# Reading the Interface of a Zinc-Binding Protein, One Substitution at a Time

The target is a zinc-binding protein from Methanocalculus, and the binder is an antibody Fv, a paired heavy-chain and light-chain variable domain. The chosen site poses a mixed chemical problem. Greasy residues (Leu68, Ile71, Leu74, Ile83) sit close to a polar, mostly positive stretch running from Gln75 through Arg76 and Arg77 to Pro78 and Asp79. A binder has to cover the first without mishandling the second.

Every structure and outcome here is a computed estimate based on predicted interfaces; nothing has been measured.

Target sequence: MSYTIITCSGISNTGKLTTRSAALLYQRCAGEIDCCIPATRECEVIDEVLRHTEELLILDGCTDCCALKKIHHLQRRPDHHIIATECGIVKNGMKEPTFSEIEELTAVIQKRIKRG

Starting binder, heavy chain then light chain: VH: EVQLQQSGPELVKPGASVKVSCKASGYTFTSANMYWVKQNHGESLEWIAYIYVIADVAFYNQKFQGKATVTLDKSSSTAFMHLNSLTSEDSAVYYCARDEDADDFWGQGTLVTVSA VL: QAVVTQESALTTSPGETVTLTCRSSTGAVANSYTVNWVQEKPDHLFSGLIGVDNNRTPGVPARFSGSLTGDKAVLTITGAQTEDEAIYFCALDDGKLHVFGGGTKLTVL

Structure prediction before any mutation:
Amino acid sequence: MSYTIITCSGISNTGKLTTRSAALLYQRCAGEIDCCIPATRECEVIDEVLRHTEELLILDGCTDCCALKKIHHLQRRPDHHIIATECGIVKNGMKEPTFSEIEELTAVIQKRIKRG
Amino acid sequence: EVQLQQSGPELVKPGASVKVSCKASGYTFTSANMYWVKQNHGESLEWIAYIYVIADVAFYNQKFQGKATVTLDKSSSTAFMHLNSLTSEDSAVYYCARDEDADDFWGQGTLVTVSA
Amino acid sequence: QAVVTQESALTTSPGETVTLTCRSSTGAVANSYTVNWVQEKPDHLFSGLIGVDNNRTPGVPARFSGSLTGDKAVLTITGAQTEDEAIYFCALDDGKLHVFGGGTKLTVL
């Protein structure tokens, strides 16, 4: 089962965290993560990726849910939706995410993917 | 204890609209998602919509696009389903349900009868 | 769009093991769908039974188990009891659609 991860990829610490955590997962889970793409890409590009997607994981930084709302516009329901601030990570302006935060979010995602 | 309390039965005329409510208690409303189901003549089930409660966005079964509209009031922990332009084919029992991994919980159902 | 097929009716006796199946018109069920099982008892009383990864809903007796076998999902009741007389629906979710089967009426005599 292969995953596409779509990230919020906003400029806040939690938005940057989505990008960094997806990148780390791509490296660690070779063969399980097929594609990582930011929700900020053009709708046409995302729609083409979705046509070839088996499992869709949406990774949002906060409850604004920018990534989920982008794919809602494209009428694709995700298989998994994870919000970083709902996992205990604090939104803290435009600061760079810490390695601890990246490891924490990555661990949450890996646990979710293993459960199915 | 988790409860989903639905509004009472509706008897309406063709062409009218109805609003079914679903009040959640016993859990944090935004921690789980919800869906709506139609039960035709006490037999077959059709899902109507899936709503991501925290994001306040809904995905609809194409059959029900234009017929059903789901909304939320987070302050009262209540979901609503609006059915418009009712016909006899809309006569059914309608359920709300909480989607929580392996812990789905269903409301008691709302009978809608469309009669001339 | 996928059509989900279940046995329309099955009859069993108390203490017997019975299996209910759930198939998709697209063929494969394993690795293609998330599968849920729900029970409808008289007076439109719906209860979840089996959800993600074939996990039992809390409070559901251990006699209920779910499995995936190639082209079908299976609900097994090991040692059926008279209170298990109900209609059982499966639901298949492929990320785009959520489709219910037609339901299986289980009679326990």

Residues are numbered sequentially along each chain, not by an antibody scheme. Each round tests its substitutions on the parent, the best design so far. The starting binder is the first parent, and the model cannot place it on the target with confidence.

## The heavy-chain CDR-H2 loop

**Problem:** Consider heavy-chain Y50H/F59V, which replaces two aromatic side chains in CDR-H2 with smaller ones. Does it raise, lower, or preserve binding to the target?

Solution: It is predicted to lower it, so the starting binder remains the parent. Neither design has a trustworthy pose, so there are no contacts to compare. The loss of aromatic surface may matter, but that is only an inference.

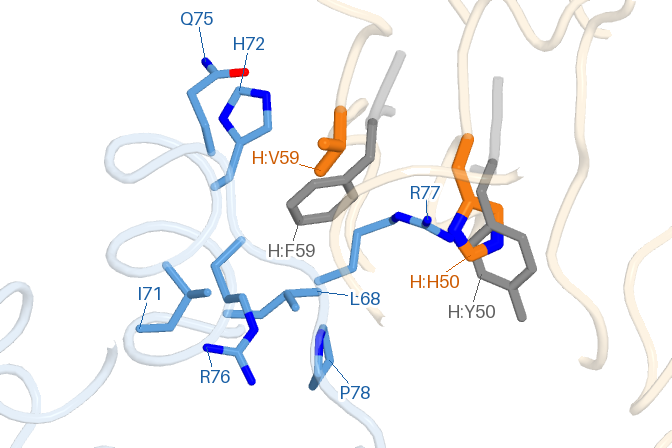
Heavy-chain Y50H/F59V near the target's Leu68, His72, Arg76 and Arg77, with the old side chains gray, the new ones orange and the target's residues blue. These views use one predicted model apiece and draw its polar contacts as dashes; the description keeps to bonds found in a majority of the models.

## The light-chain CDR-L3 loop

Problem: How would light-chain K96R/H98I, a basic-for-basic swap plus a greasy replacement for histidine in CDR-L3, change the binder's engagement with the target?

Solution: It is predicted to strengthen engagement, and the double variant becomes the parent. A confident pose now appears. The Arg96 side chain hydrogen-bonds to the backbone of the target's Gln75 and lies against Arg76 despite their like charges, while Ile98 rests on Arg77. Arginine's capacity for hydrogen bonding probably helps, though the round cannot divide credit between the two substitutions.

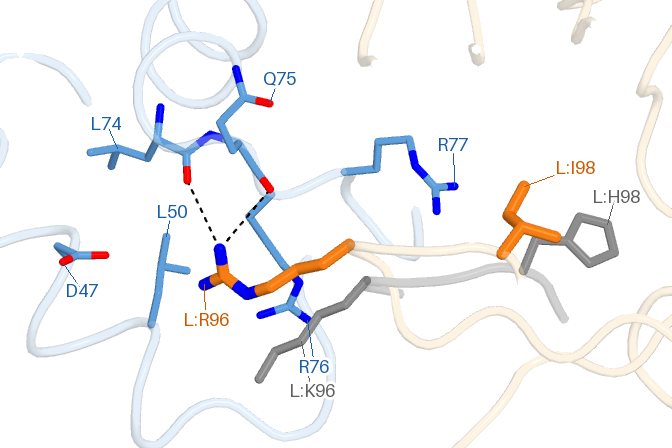
Light-chain K96R/H98I beside the target's Leu74, Gln75, Arg76 and Arg77.

Problem: Does light-chain R96N/L97N, which puts two short polar side chains in CDR-L3, give this binder better affinity for the target than the parent has?

Solution: No, the predicted affinity is poorer, and the parent stays. Arg96 had bonded to the Gln75 backbone and covered Arg76; Asn96 keeps only a hydrogen bond to Arg76. Residue 97 grazes Arg77 in both designs. Elsewhere, heavy-chain Tyr52 loses Arg77, heavy-chain Val57 loses Lys69, and light-chain Gly95 loses its backbone pairing with Arg77. Asparagine is probably too short to replace arginine's reach, but the two changes came together.

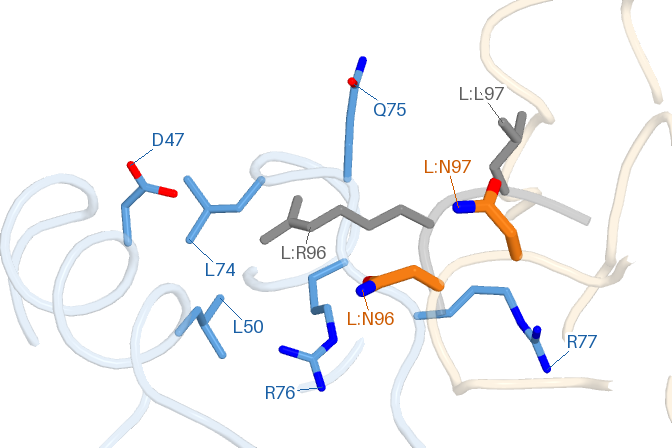
Light-chain R96N/L97N beside the target's Gln75, Arg76 and Arg77.

## CDR-H2 against the helix and strand

Problem: Does heavy-chain Y52K/I54S, which exchanges an aromatic and a greasy residue in CDR-H2 for polar ones, hurt the binder's binding?

Solution: Yes, it is predicted to hurt binding badly, so the parent is kept. There, Tyr52 lies against the target's Leu68, Arg77 and Pro78, and Ile54 against Thr63, Ile83 and Glu86. The variant has no reliable pose, and neither set of contacts can be counted on. The likely cause is the loss of greasy surface, at one position or both.

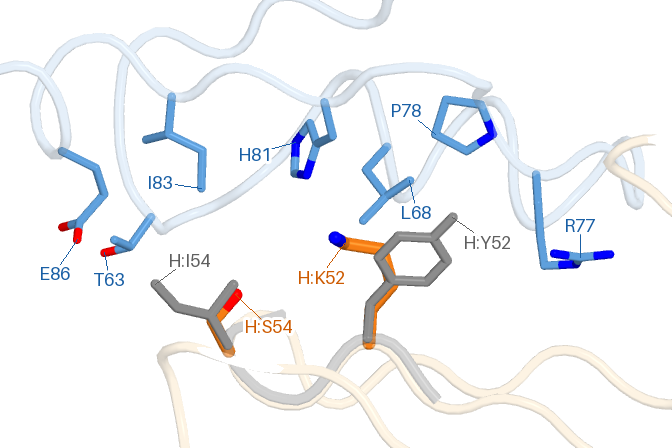
Heavy-chain Y52K/I54S laid onto the parent's pose, near the target's Leu68, Arg77, Pro78, Ile83 and Glu86.

Problem: Consider heavy-chain F59N with light-chain G95Y, one substitution in CDR-H2 and one in CDR-L3. Does the pair raise, lower, or preserve binding to the target?

Solution: It is predicted to lower it sharply, and the parent stands. Phe59 spreads over the target's Leu68, His72, Gln75, Arg76 and Arg77, while Gly95 pairs backbone to backbone with Arg77. Neither replacement has a dependable pose. Small, polar asparagine probably cannot cover what phenylalanine covers, but the tyrosine may share the blame.

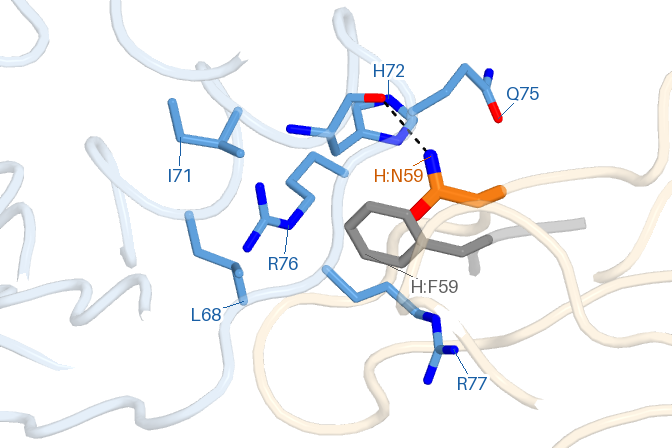
Heavy-chain F59N near the target's Leu68, His72, Gln75, Arg76 and Arg77.

## CDR-H2 with its partners in CDR-H3 and CDR-L3

Problem: How would heavy-chain A58I/A102D, which adds a greasy side chain in CDR-H2 and an acidic one in CDR-H3, change the binder's engagement with the target?

Solution: It is predicted to strengthen engagement, and this design becomes the new parent. The contacts do not say why. Residue 58 uses its backbone to hydrogen-bond with the target's His72 both before and after, and residue 102 has no steady target contact in either design.

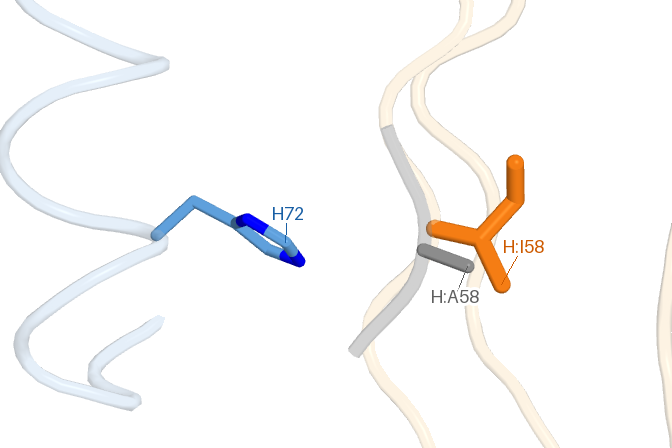
Heavy-chain A58I beside the target's His72.

Problem: Does heavy-chain F59D with light-chain D94L, which moves an acidic residue into CDR-H2 and takes one out of CDR-L3, give this binder better affinity for the target than the parent has?

Solution: No, predicted affinity is far poorer, and the parent is retained. Phe59 again covers Leu68, His72, Gln75, Arg76 and Arg77, while Asp94 only brushes Arg76. The variant has no confident contacts at either position. Losing the broad aromatic surface is the likelier problem, although the pair was not separated.

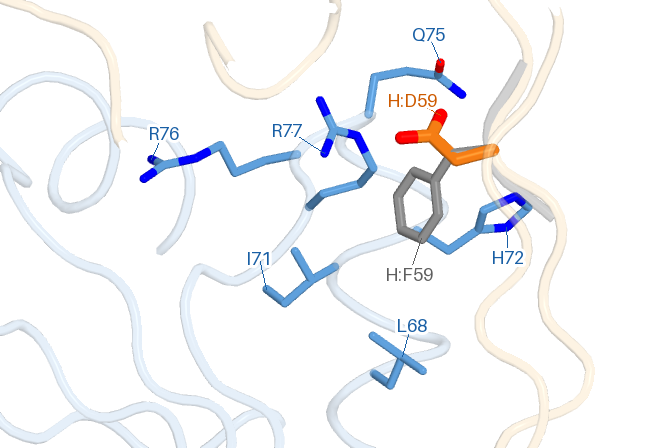
Heavy-chain F59D laid onto the parent's pose, near the target's Leu68, His72, Gln75, Arg76 and Arg77.

Problem: Does heavy-chain I54H with light-chain L97E, a more polar residue in each of CDR-H2 and CDR-L3, hurt the binder's binding?

Solution: Yes, the predicted harm is large, and the parent does not change. His54 gains a hydrogen bond to the target's His81 and still touches Ile83 and Glu86, but it gives up Thr63. Residue 97 grazes Arg77 either way. Two contacts vanish elsewhere: heavy-chain Val57 on Lys69, and the light-chain Asp53 hydrogen bond to the Gly116 backbone. Histidine is probably too polar a match for the area around Ile83, even with its new bond.

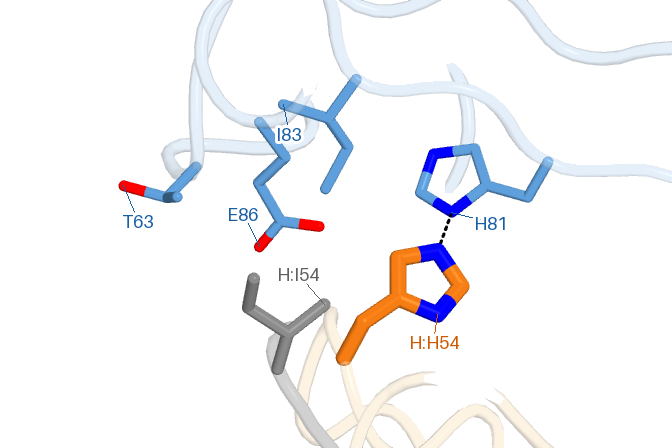
Heavy-chain I54H near the target's Thr63, His81, Ile83 and Glu86.

## CDR-H2 and its neighbors

Problem: Consider heavy-chain Y52W/I58N, a larger aromatic and a polar residue, both in CDR-H2. Does it raise, lower, or preserve binding to the target?

Solution: It is predicted to lower it greatly, leaving the parent in place. Tyr52 touches Leu68, Arg77 and Pro78 and hydrogen-bonds to the Pro78 backbone. Trp52 keeps Leu68 and Pro78 but trades the rest for contact and a hydrogen bond with His81. The backbone bond from residue 58 to His72 survives. Also lost are heavy-chain Phe59 on Leu68 and light-chain hydrogen bonds from Asp53 and Arg96 to the target's backbone. Tryptophan's size may disturb the fit, but I58N could contribute.

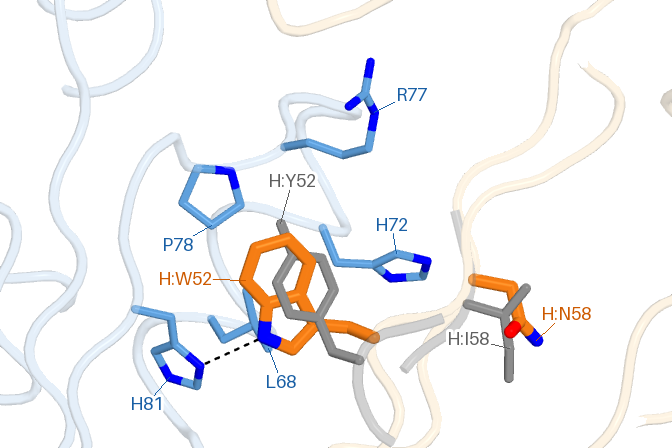
Heavy-chain Y52W/I58N near the target's Leu68, His72, Arg77, Pro78 and His81.

Problem: How would heavy-chain V57Q with light-chain T34G, a polar residue in CDR-H2 and a bare glycine in CDR-L1, change the binder's engagement with the target?

Solution: It is predicted to weaken engagement severely, and the parent holds. Gln57 touches the same Leu68, Lys69 and His72 that Val57 does. Thr34 merely grazes Asp79, and Gly34 does not reach it. Heavy-chain Phe59 loses Gln75, and light-chain Asp53 loses its bond to Gly116. A polar side chain against Leu68 is probably a poor trade, but these contacts do not fully account for so large a drop.

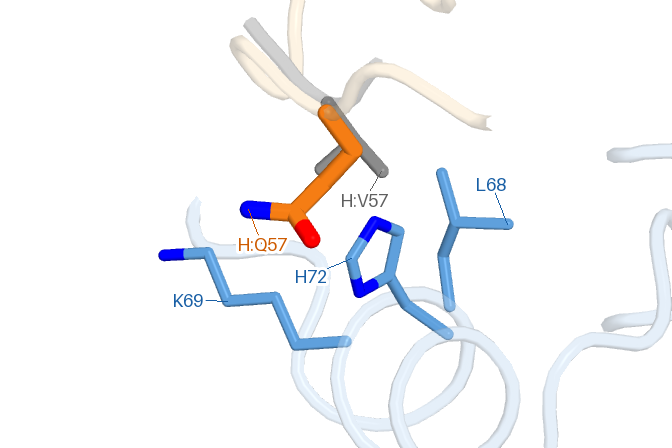
Heavy-chain V57Q near the target's Leu68, Lys69 and His72.

Problem: Does heavy-chain D104E, an acid-for-acid swap in CDR-H3, give this binder better affinity for the target than the parent has?

Solution: No, predicted affinity is about equal, and the parent is kept. Neither side chain makes steady contact with the target, and the charge is the same, so a small effect is unsurprising.

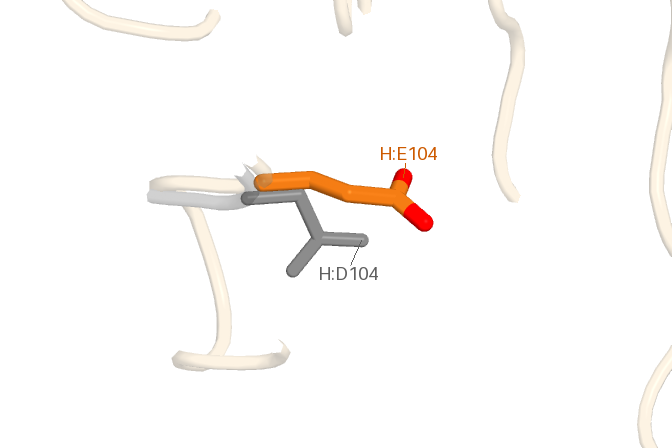
Heavy-chain D104E in CDR-H3, with no target residue close enough to be drawn.

Problem: Does heavy-chain I58R/D102S, which puts a charged residue in CDR-H2 and removes one from CDR-H3, hurt the binder's binding?

Solution: Yes, it is predicted to hurt binding, so the parent stays. The backbone bond to His72 persists, and residue 102 still has no steady contact. What disappears lies elsewhere: heavy-chain Phe59 on Leu68 and the light-chain Asp53 bond to Gly116. Position 58 may prefer a greasy side chain, but the joint change leaves that open.

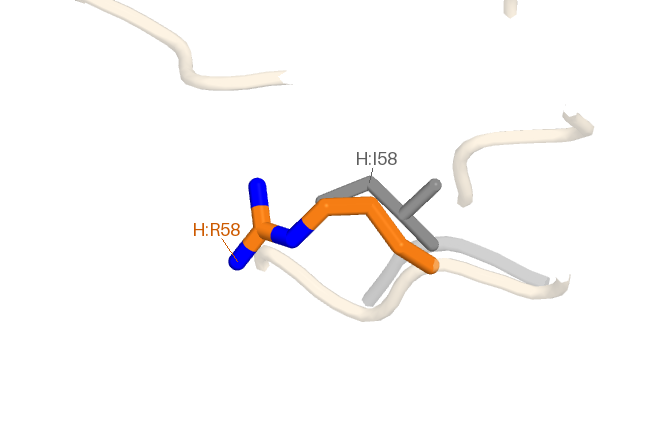
Heavy-chain I58R in CDR-H2, with no target residue close enough to be drawn.

## CDR-L3 beside the arginines

Problem: Consider light-chain G95K, which adds a long, positive side chain to CDR-L3 near the target's own arginines. Does it raise, lower, or preserve binding to the target?

Solution: It is predicted to raise it, and G95K joins the parent. The backbone pairing with Arg77 remains, and the new side chain lies against Arg77 and Asp79. Two hydrogen bonds to the target's backbone go, from heavy-chain Tyr52 to Pro78 and from light-chain Arg96 to Gln75. Asp79's opposite charge probably helps offset the like charge of Arg77.

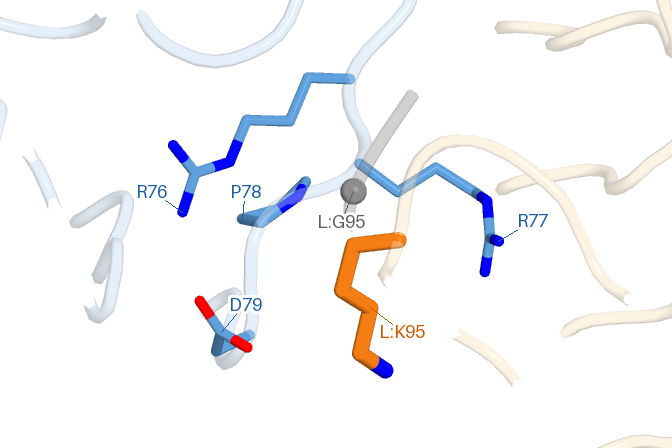
Light-chain G95K near the target's Arg76, Arg77, Pro78 and Asp79.

Problem: How would light-chain R96N, a shorter and uncharged side chain in CDR-L3, change the binder's engagement with the target?

Solution: It is predicted to weaken engagement, and the parent is unchanged. In this parent, Arg96 hydrogen-bonds to the Leu74 backbone and covers Arg76; Asn96 only skims Gln75. With nothing else altered, the drop belongs to this substitution, and asparagine's shorter reach is the probable reason.

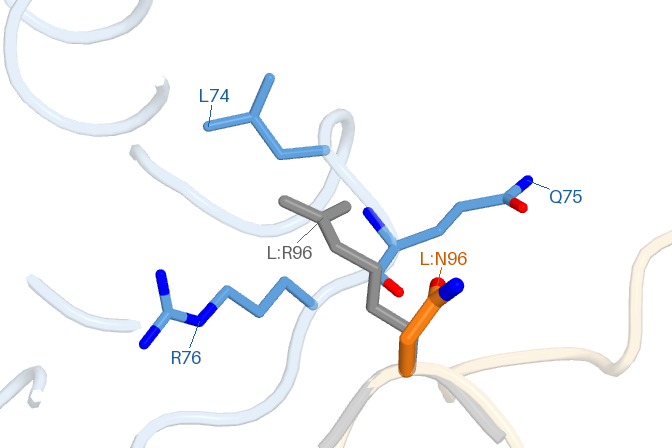
Light-chain R96N near the target's Leu74, Gln75 and Arg76.

## CDR-H2 with the light-chain loops

Problem: Does heavy-chain Y52F with light-chain V52L, two conservative swaps in CDR-H2 and CDR-L2, give this binder better affinity for the target than the parent has?

Solution: No, predicted affinity is about equal, and the parent remains. Phe52 keeps Leu68 and Pro78 but loses Arg77. Light-chain residue 52 has no steady target contact before or after. The retained aromatic ring probably matters more here than tyrosine's hydroxyl.

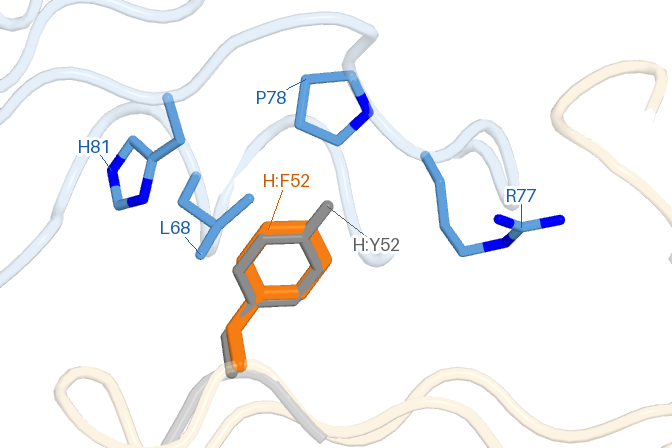
Heavy-chain Y52F near the target's Leu68, Arg77, Pro78 and His81.

Problem: Does heavy-chain Y50W/I58G, which enlarges one CDR-H2 side chain and deletes another, hurt the binder's binding?

Solution: Yes, it is predicted to hurt binding, and the parent is kept. Residue 50 lies on Arg77 in both designs, and the backbone of residue 58 still bonds to His72. The variant even gains contacts, from heavy-chain Phe59 to Ile71 and from the Tyr60 backbone to Gln75. The contacts therefore do not explain the decline.

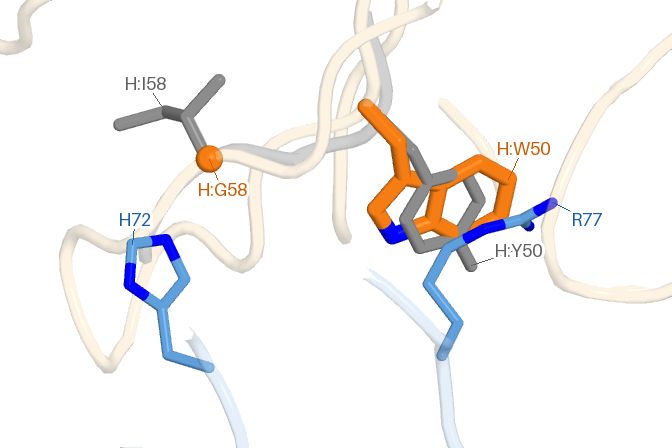
Heavy-chain Y50W/I58G near the target's His72 and Arg77.

Problem: Consider heavy-chain I58N with light-chain D93E, a polar swap in CDR-H2 and a slightly longer acid in CDR-L3. Does it raise, lower, or preserve binding to the target?

Solution: It is predicted to lower it drastically, and the parent stands. There, the Ile58 backbone bonds to His72, and Asp93 forms a salt bridge with Arg77. Neither contact can be placed confidently in the variant. Glutamate keeps the charge, so its extra length may be what disrupts the bridge, but I58N could be equally responsible.

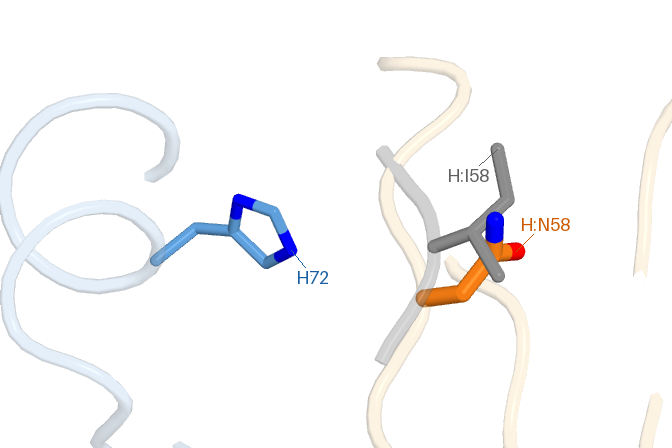
Heavy-chain I58N beside the target's His72.

## The resulting interface

The overall best is the parent set by light-chain G95K. It carries heavy-chain A58I/A102D and light-chain G95K/K96R/H98I, and its predicted binding is far better than the starting binder's.

Final binder, heavy chain then light chain: VH: EVQLQQSGPELVKPGASVKVSCKASGYTFTSANMYWVKQNHGESLEWIAYIYVIADVIFYNQKFQGKATVTLDKSSSTAFMHLNSLTSEDSAVYYCARDEDDDDFWGQGTLVTVSA VL: QAVVTQESALTTSPGETVTLTCRSSTGAVANSYTVNWVQEKPDHLFSGLIGVDNNRTPGVPARFSGSLTGDKAVLTITGAQTEDEAIYFCALDDKRLIVFGGGTKLTVL

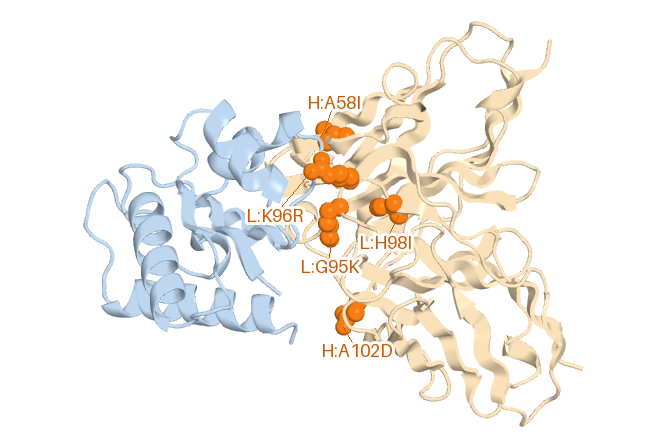
The whole final complex, with the target pale blue, the binder pale orange and the side chains that differ from the start shown as orange spheres.

## What this target wants from a binder

The predictions favor a greasy, aromatic heavy-chain CDR-H2. Position 59 wants phenylalanine: valine, asparagine and aspartate all fare worse, though always alongside another change. Position 52 wants a tyrosine-sized aromatic; phenylalanine serves about as well, while lysine and tryptophan appear in much weaker pairs. Isoleucine at 54 and valine at 57 suit the surfaces around Ile83 and Leu68, and the polar replacements tried there all accompany large losses. Isoleucine looks best at 58, but its visible contact comes from the backbone, so the reason is unclear. Tyrosine at 50 is favored only tentatively.

In light-chain CDR-L3, the clearest evidence concerns Arg96 and Lys95, each tested alone. Both are long, positive side chains that the model accepts beside the target's arginines, so like charge alone is no reason to rule a residue out. Asp93 offers Arg77 an opposite charge, and Ile98 adds greasy cover, but neither was isolated.

The predictions advise against trading CDR-H2's greasy surface for polar groups, or Arg96 for something short. They also warn against judging by contacts alone: a new hydrogen bond did not rescue I54H or Y52W in the pairs tested.